Client: The target is an ATP-binding region ATPase domain-containing protein from Halanaerobium, possibly just one domain of it: MQKPELEKEFTIGCQAAEITPLLKKVLQEIESSSLKAEEIKFNLELAAREMLANAIEHGCALAAENGSRVEMKIRIELKITEKELSFKVSDPGPGFAWQKYNLETMPRFEEKGRGLKMIYQVADQIKFNSCGNQITVIFKVN

The starting design is a 63-residue minibinder: MKSEEEILNELVYGYFDALNKKDKELAAFYRRVYLEALKAEDAFEMREIVNKELKKFGLPPIQ

Predicted starting complex, target first:
């Protein structure tokens, strides 16, 4: 991978109201980059919004149930190169068993819900850490 | 009166419906309008932006 044109980290609390302000900052970084294509901005907005909502609704909620003493924060890492954008979300929860899902065969996006299937449909790559509390999406040029 | 989230969700549904019909022009239209809608400061402004674009494309307005 080439040296990043930009590498930034963000931290938000476990509140849905923090999602839109964060994504506005992220979209501004993309707009100032060599990767400002409408398709990348749109696909990132959809994927990132779902990833952050998931981190809040499941990651933060499960961490609270387990009596975690760690501050309830969601960490975000944005990396931009000339050919690739990487967006990573880490939540404070225990993760999930992503290995038992086949995203290619899951039902398509349903009207009432979005989820891993939608993220899979819009991202060029999706990666999980082993325990599943960290999700990375990658969007490529060309 | 629809909220910002409800308006954006309708655009997302329109985008995926267009993709399912293999209508690339319509899908690109919904993608563009979604990005424009994100610039709005409230639901009133967002609805005005979206309905202006829908009218230009020959589609019925969001209520």
């Amino acid at each position: 991978m080439q040296k990043p044109e930009l590498e930034k980290e963000f931290t938000i609390g476990c509140q849905a109201a923090e999602i839109t302000p964060l994504l506005k900052k992220v979209l501004q970084e993309i707009e100032s980059s060599s990767l400002k294509a409408e398709e990348i901005k749109f696909n990132l907005e959809l994927a990132a919004r779902e990833m952050l909502a998931n981190a809040i609704e499941h990651g933060c909620a499960l961490a609270a149930e387990n009596g975690s003493r760690v501050e309830m924060k969601i960490r975000i890492e944005l990396k931009i190169t000339e050919k690739e954008l990487s967006f990573k979300v880490s939540d404070p929860g225990p993760g999930f068993a992503w290995q038992k899902y086949n995203l290619e065969t899951m039902p398509r996006f349903e009207e009432k819900g979005r989820g891993l299937k939608m993220i899979y449909q819009v991202a060029d790559q999706i990666k999980f850490n082993s325990c599943g509390n960290q999700i990375t999406v990658i969007f490529k040029v060309n | 009166m629809k909220s910002e989230e409800e308006i954006l969700n309708e655009l997302v549904y329109g985008y995926f419906d267009a993709l399912n019909k293999k209508d690339k022009e319509l899908a690109a239209f919904y993608r563009r309008v979604y990005l424009e809608a994100l610039k709005a400061e409230d639901a009133f402004e967002m609805r005005e932006i979206v309905n202006k674009e829908l009218k230009k494309f020959g589609l019925p307005p969001i209520q």

Where do they meet?

Consultant: On a mostly helical surface, where the target's hydrophobic Phe42, Leu46, Met118 and Val122 lie alongside its charged Glu38, Glu39, Lys41, Glu45 and Arg49. The binder presents Tyr15 and Phe16 from helix 1, and Arg31, Tyr34, Leu35 and Leu38 from helix 2. Every structure and binding outcome here comes from computation rather than experiment.

Client: Would swapping the starting design for the Phe16→Lys mutant improve predicted binding?

Consultant: No, it is a large setback. Phe16 rests against the target's Leu46, Phe109, Met118 and Val122, whereas the lysine mutant has no reliable bound position. Burying a charge in that greasy patch is probably costly, as is losing the ring.

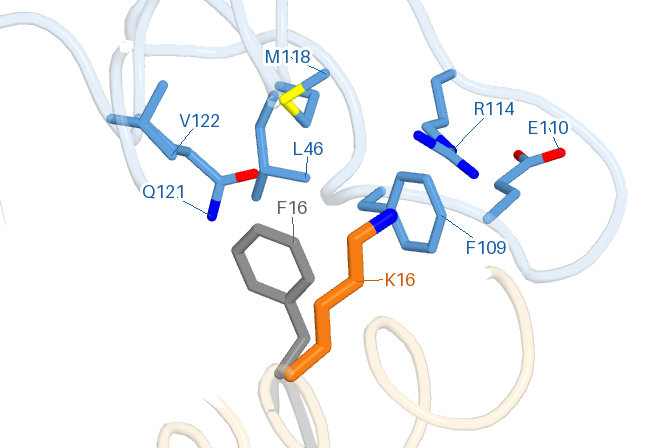
Phe16→Lys laid onto the earlier design's pose, with the old side chain gray, the new one orange, and target residues including Leu46, Phe109, Met118 and Val122 blue. Throughout, dashed lines are the polar contacts of just the one model drawn; the discussion ignores those that don't recur across predictions.

Client: What's the predicted binding outcome of Tyr34→Phe?

Consultant: A large reduction. Tyr34 touches the target's Phe42, Glu45 and Leu46 and hydrogen-bonds to Glu45. Phenylalanine, lacking the hydroxyl, loses that bond and the Leu46 contact. The binder's Arg31 and Leu35 also lose contacts, and gains along helix 1 apparently cannot compensate.

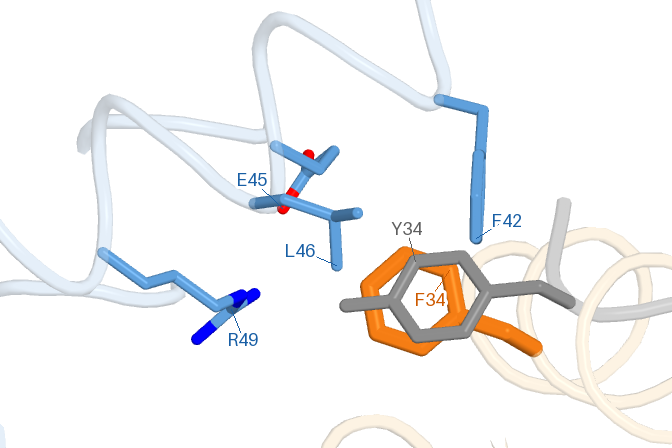
Tyr34→Phe beside target Phe42, Glu45, Leu46 and Arg49.

Client: True or false: the Tyr13→Asp mutant and the starting design are predicted to bind about equally?

Consultant: False; the mutant is predicted to bind better and becomes the current lead. Neither side chain at this helix 1 position holds a steady target contact in this comparison, so the contacts leave the gain unexplained.

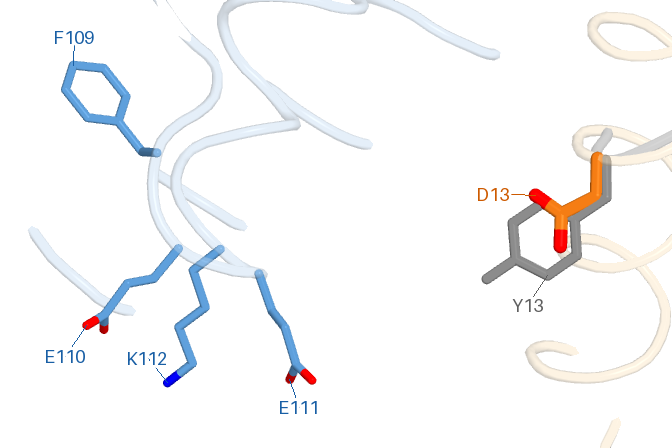
Tyr13→Asp with target Phe109, Glu110, Glu111 and Lys112.

Client: Would adding Phe57→Lys to the current lead improve modelled binding?

Consultant: No, it's a lateral change and isn't kept. Neither residue engages the target from this spot in helix 3. Elsewhere, the backbone of binder Ala40 gains a hydrogen bond to target Lys24, while binder Phe16 loses touch with target Val122.

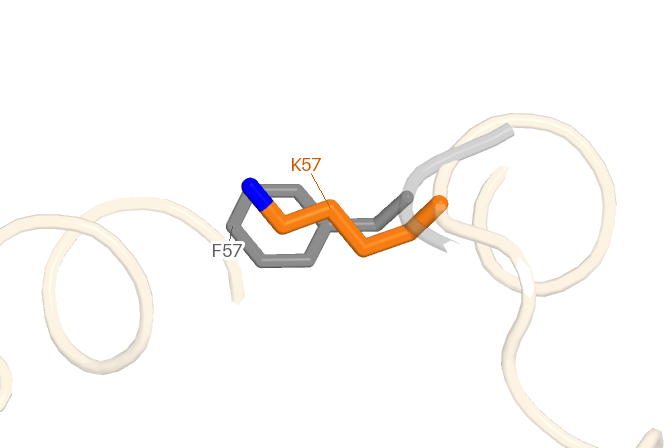
Phe57→Lys, with no target residue near enough to draw.

Client: What does Phe16→Val do to expected binding?

Consultant: It reduces it sharply. The ring's packing against target Leu46, Met118 and Val122 gives way to a complex with no dependable arrangement. Valine is hydrophobic but short, suggesting that this patch needs reach and bulk as well as greasiness.

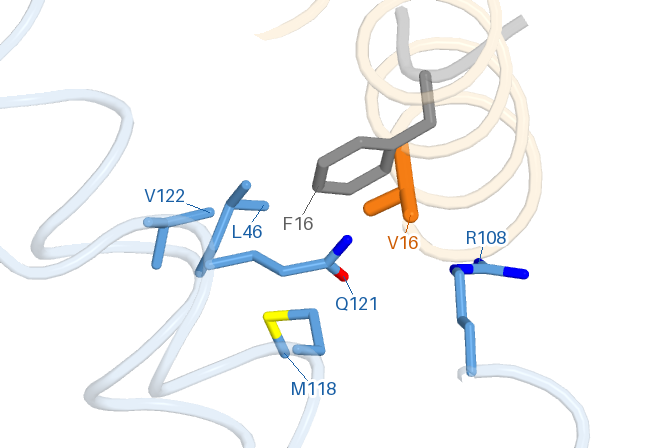
Phe16→Val with target Leu46, Met118, Gln121 and Val122.

Client: Suppose I claim that the Leu19→Lys mutant and the current lead bind about equally in the predictions. True or false?

Consultant: False; the mutant has better predicted binding, so Lys19 joins Asp13 in the current lead. Neither leucine nor lysine makes a lasting target contact from this helix 1 position, and binder Phe16 loses its contact with target Val122. Lysine may suit an exposed position, but the contacts don't account for the gain.

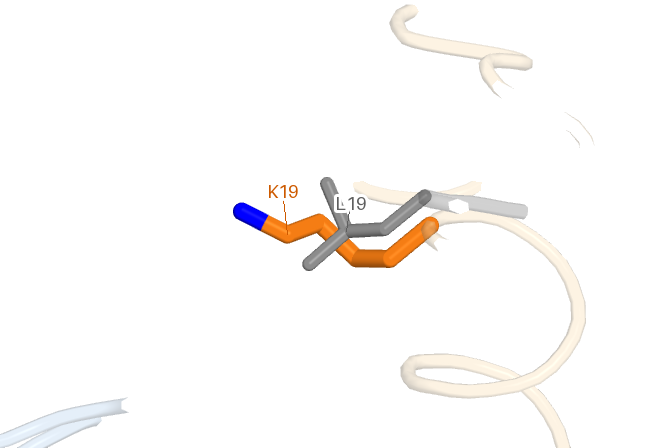
Leu19→Lys, with no target residue within drawing range.

Client: Would trading the current lead for the Leu8→Arg mutant improve predicted binding?

Consultant: Yes, it's an improvement, and Arg8 is carried forward. Leu8, in helix 1, only grazes target Arg49; arginine packs against it, and binder Phe16 regains target Val122. Like charges usually repel, but arginines can stack their flat ends, so the added packing may outweigh the repulsion.

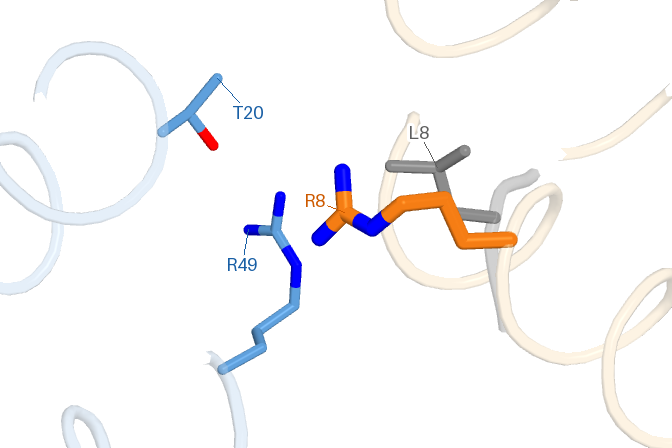
Leu8→Arg near target Thr20 and Arg49.

Client: What's the computed binding outcome of Tyr34→Asn?

Consultant: A large reduction. Asparagine still touches target Phe42 but loses Leu46 and Glu45, hydrogen bond included. Binder Arg8 also leaves target Arg49 for a salt bridge with Glu45. A small polar side chain seems unable to span the surface that tyrosine covers.

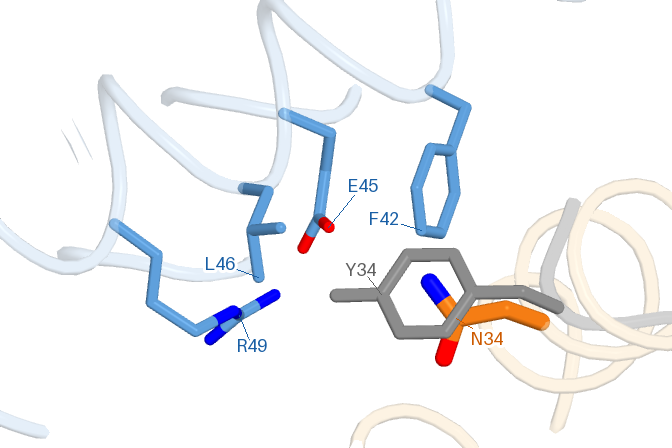
Tyr34→Asn beside target Phe42, Glu45, Leu46 and Arg49.

Client: True or false: the Asp13→Ala mutant roughly matches the current lead in predicted binding?

Consultant: True, so Asp13 stays. In the current lead it now forms a salt bridge with Arg114, on a target loop, while alanine makes no steady contact. That bridge appears to add little, perhaps because water competes for both charges.

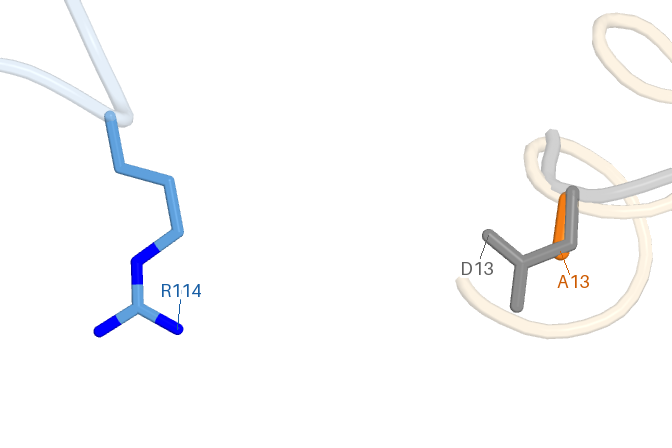
Asp13→Ala near target Arg114.

Client: Would switching to the Tyr34→Trp mutant improve expected binding?

Consultant: No, it's a major setback. Tryptophan keeps the contacts with target Phe42, Glu45 and Leu46, still hydrogen-bonds to Glu45, and also reaches Arg49. Packing grows elsewhere too, so the contacts don't explain the loss. The larger ring may fit awkwardly, but that is conjecture.

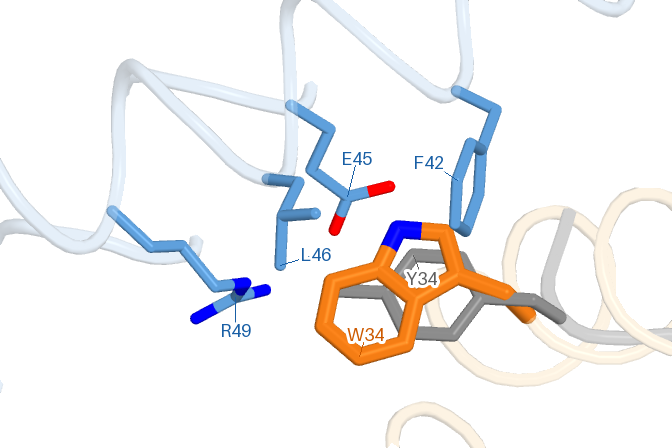
Tyr34→Trp among target Phe42, Glu45, Leu46 and Arg49.

Client: How does predicted binding respond to Leu35→Arg?

Consultant: It falls steeply. Leucine lies against target Glu38, Lys41 and Phe42. Arginine exchanges that packing for a salt bridge with Glu38 and brings its positive charge close to Lys41. Binder Tyr34 also loses its hydrogen bond to target Glu45. The target's charged residues probably serve here as a packing surface, through their hydrocarbon stems.

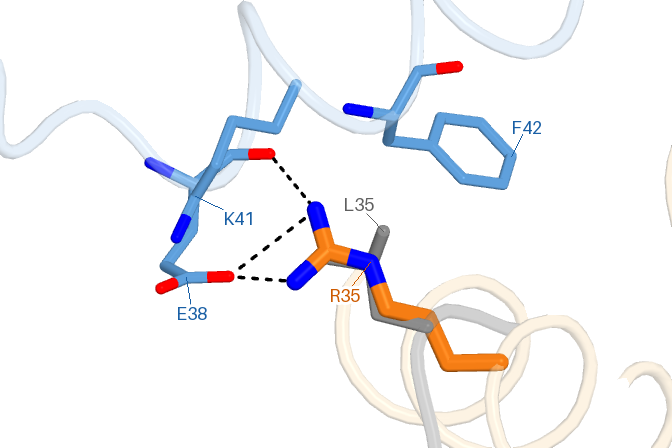
Leu35→Arg beside target Glu38, Lys41 and Phe42.

Client: Claim: the Arg8→Trp mutant and the current lead have about equal modelled affinity. True or false?

Consultant: False; the mutant is modelled to bind far worse. Tryptophan removes the like-charge pairing with target Arg49, but it also loses the packing there and finds no other stable partner. Aromatic rings can stack on arginine, yet this one apparently doesn't.

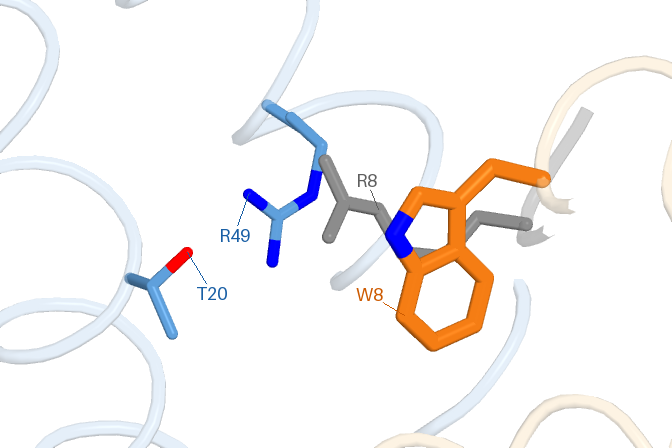
Arg8→Trp near target Thr20 and Arg49.

Client: Would replacing the current lead with the Arg8→Phe mutant improve predicted binding?

Consultant: No, it's a large setback. The smaller ring also fails to keep arginine's contact with target Arg49. Taken with leucine and tryptophan, this suggests that the position benefits from arginine's long, flexible, polar side chain more than from hydrophobic bulk.

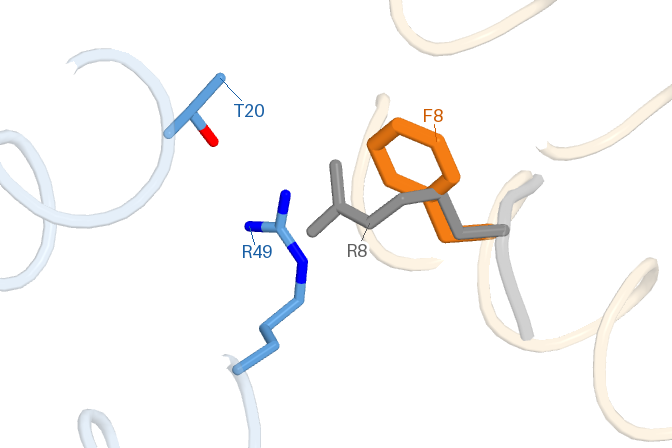
Arg8→Phe near target Thr20 and Arg49.

Client: What's the expected binding outcome of Pro60→Lys?

Consultant: No meaningful shift, and proline stays. Position 60 lies in a binder loop, where neither residue holds on to the target. That may be why added charge and backbone freedom matter so little.

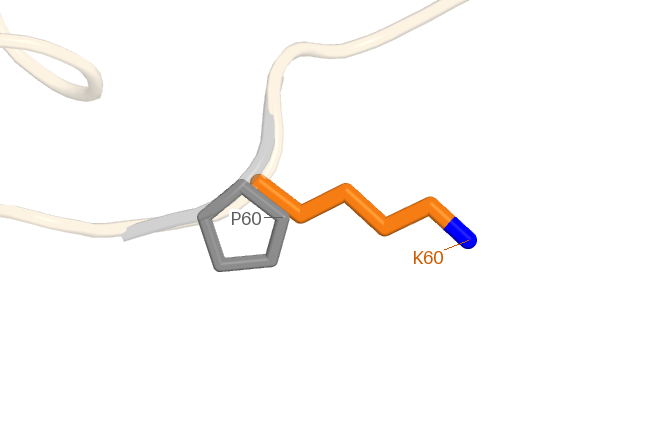
Pro60→Lys, with no target residue close enough to show.

Client: True or false: Glu41→Tyr leaves computed binding about the same?

Consultant: True, and it isn't adopted. The binder's Glu41, in a loop, just brushes target Lys24, and tyrosine has no steady partner. Binder Arg31 gains a salt bridge with target Glu39, without evident benefit.

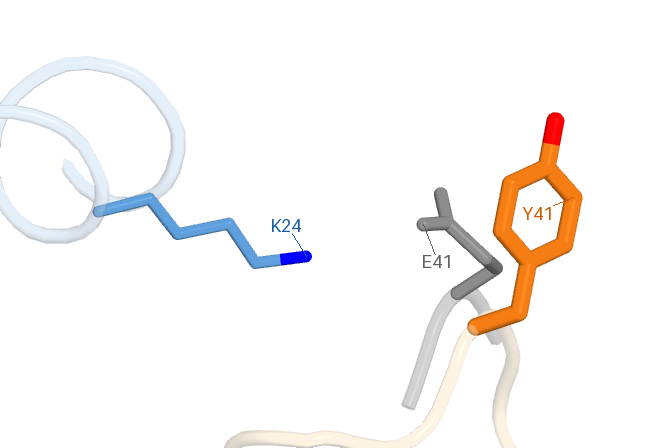
Glu41→Tyr near target Lys24.

Client: Would moving to the Arg32→Lys mutant improve predicted binding?

Consultant: No, it's a sideways step, so Arg32 remains. Both side chains only skim target Glu38 from helix 2. The mutation preserves a positive charge at the rim of the interface, which plausibly leaves little to change.

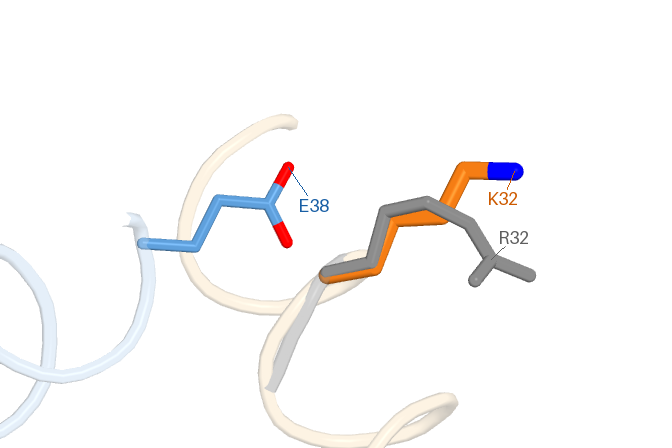
Arg32→Lys near target Glu38.

Client: What's the modelled binding outcome of Tyr15→Asp?

Consultant: A large reduction. Tyr15 leans on target Phe42, and the aspartate mutant cannot be placed on the target with confidence. A short, charged side chain is probably a poor substitute for a ring against that aromatic surface.

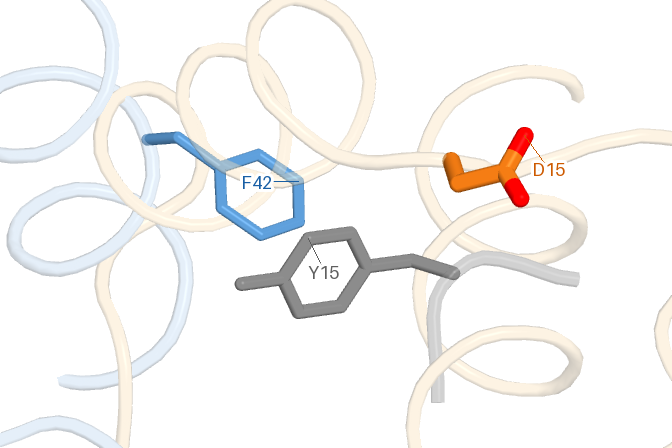
Tyr15→Asp laid onto the earlier design's pose, beside target Phe42.

Client: Claim: the Asp13→Ser mutant and the current lead are predicted to bind about equally. True or false?

Consultant: True, and Asp13 is retained. Serine gives up the salt bridge to target Arg114, and binder Phe16 loses contact with target Gln121. As with alanine, the bridge looks dispensable.

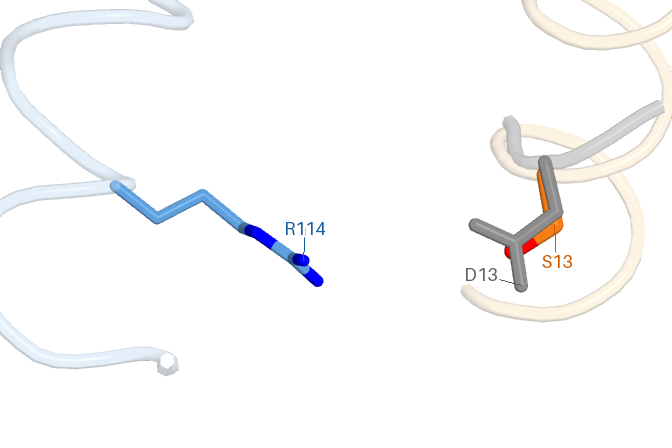
Asp13→Ser near target Arg114.

Client: Would Phe57→Lys improve predicted binding now that the current lead carries Lys19 and Arg8?

Consultant: No, it's again a lateral change and is left out. Neither side chain makes a sustained target contact from helix 3, consistent with a position outside the interface.

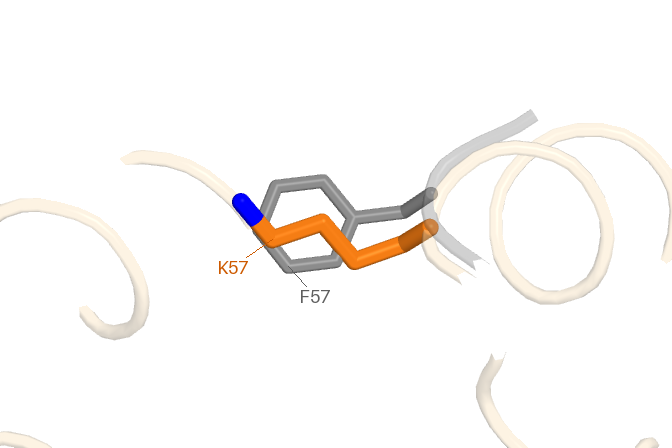
Phe57→Lys, with no target residue near enough to appear.

Client: Which design comes out best overall?

Consultant: The one carrying Tyr13→Asp, Leu19→Lys and Leu8→Arg: MKSEEEIRNELVDGYFDAKNKKDKELAAFYRRVYLEALKAEDAFEMREIVNKELKKFGLPPIQ

It is predicted to bind far better than the starting design, and its interface is modelled with confidence.

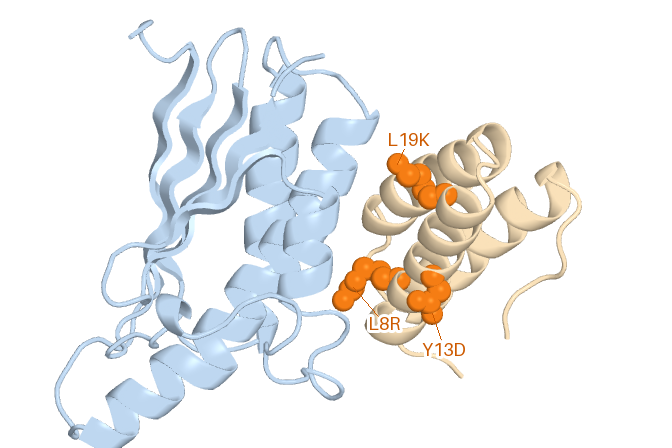
The whole final complex, with the target pale blue, the binder pale orange and the side chains that differ from the start as orange spheres.

Client: So what does this target want from a binder?

Consultant: The predictions favor an aromatic core. The binder's Phe16 covers target Leu46, Met118, Gln121 and Val122, and its Tyr15 meets target Phe42. Its Tyr34 lies across target Phe42 and Leu46 while hydrogen-bonding to Glu45, and phenylalanine, asparagine and tryptophan all fall well short there. Beside that core, they favor leucine at binder position 35, against target Glu38, Lys41 and Phe42, and arginine at position 8, against target Arg49.

At binder position 13, aspartate ranks above tyrosine, with alanine and serine doing about as well as aspartate. At 19, lysine ranks above leucine, though contacts explain neither preference. Binder positions 32, 41, 57 and 60 tolerate the mutations tried.

The predictions argue against lysine or valine at 16, aspartate at 15, arginine at 35, and phenylalanine or tryptophan at 8. More broadly, they discourage giving up close packing to gain a salt bridge, or assuming that a bigger side chain with more contacts makes a better fit.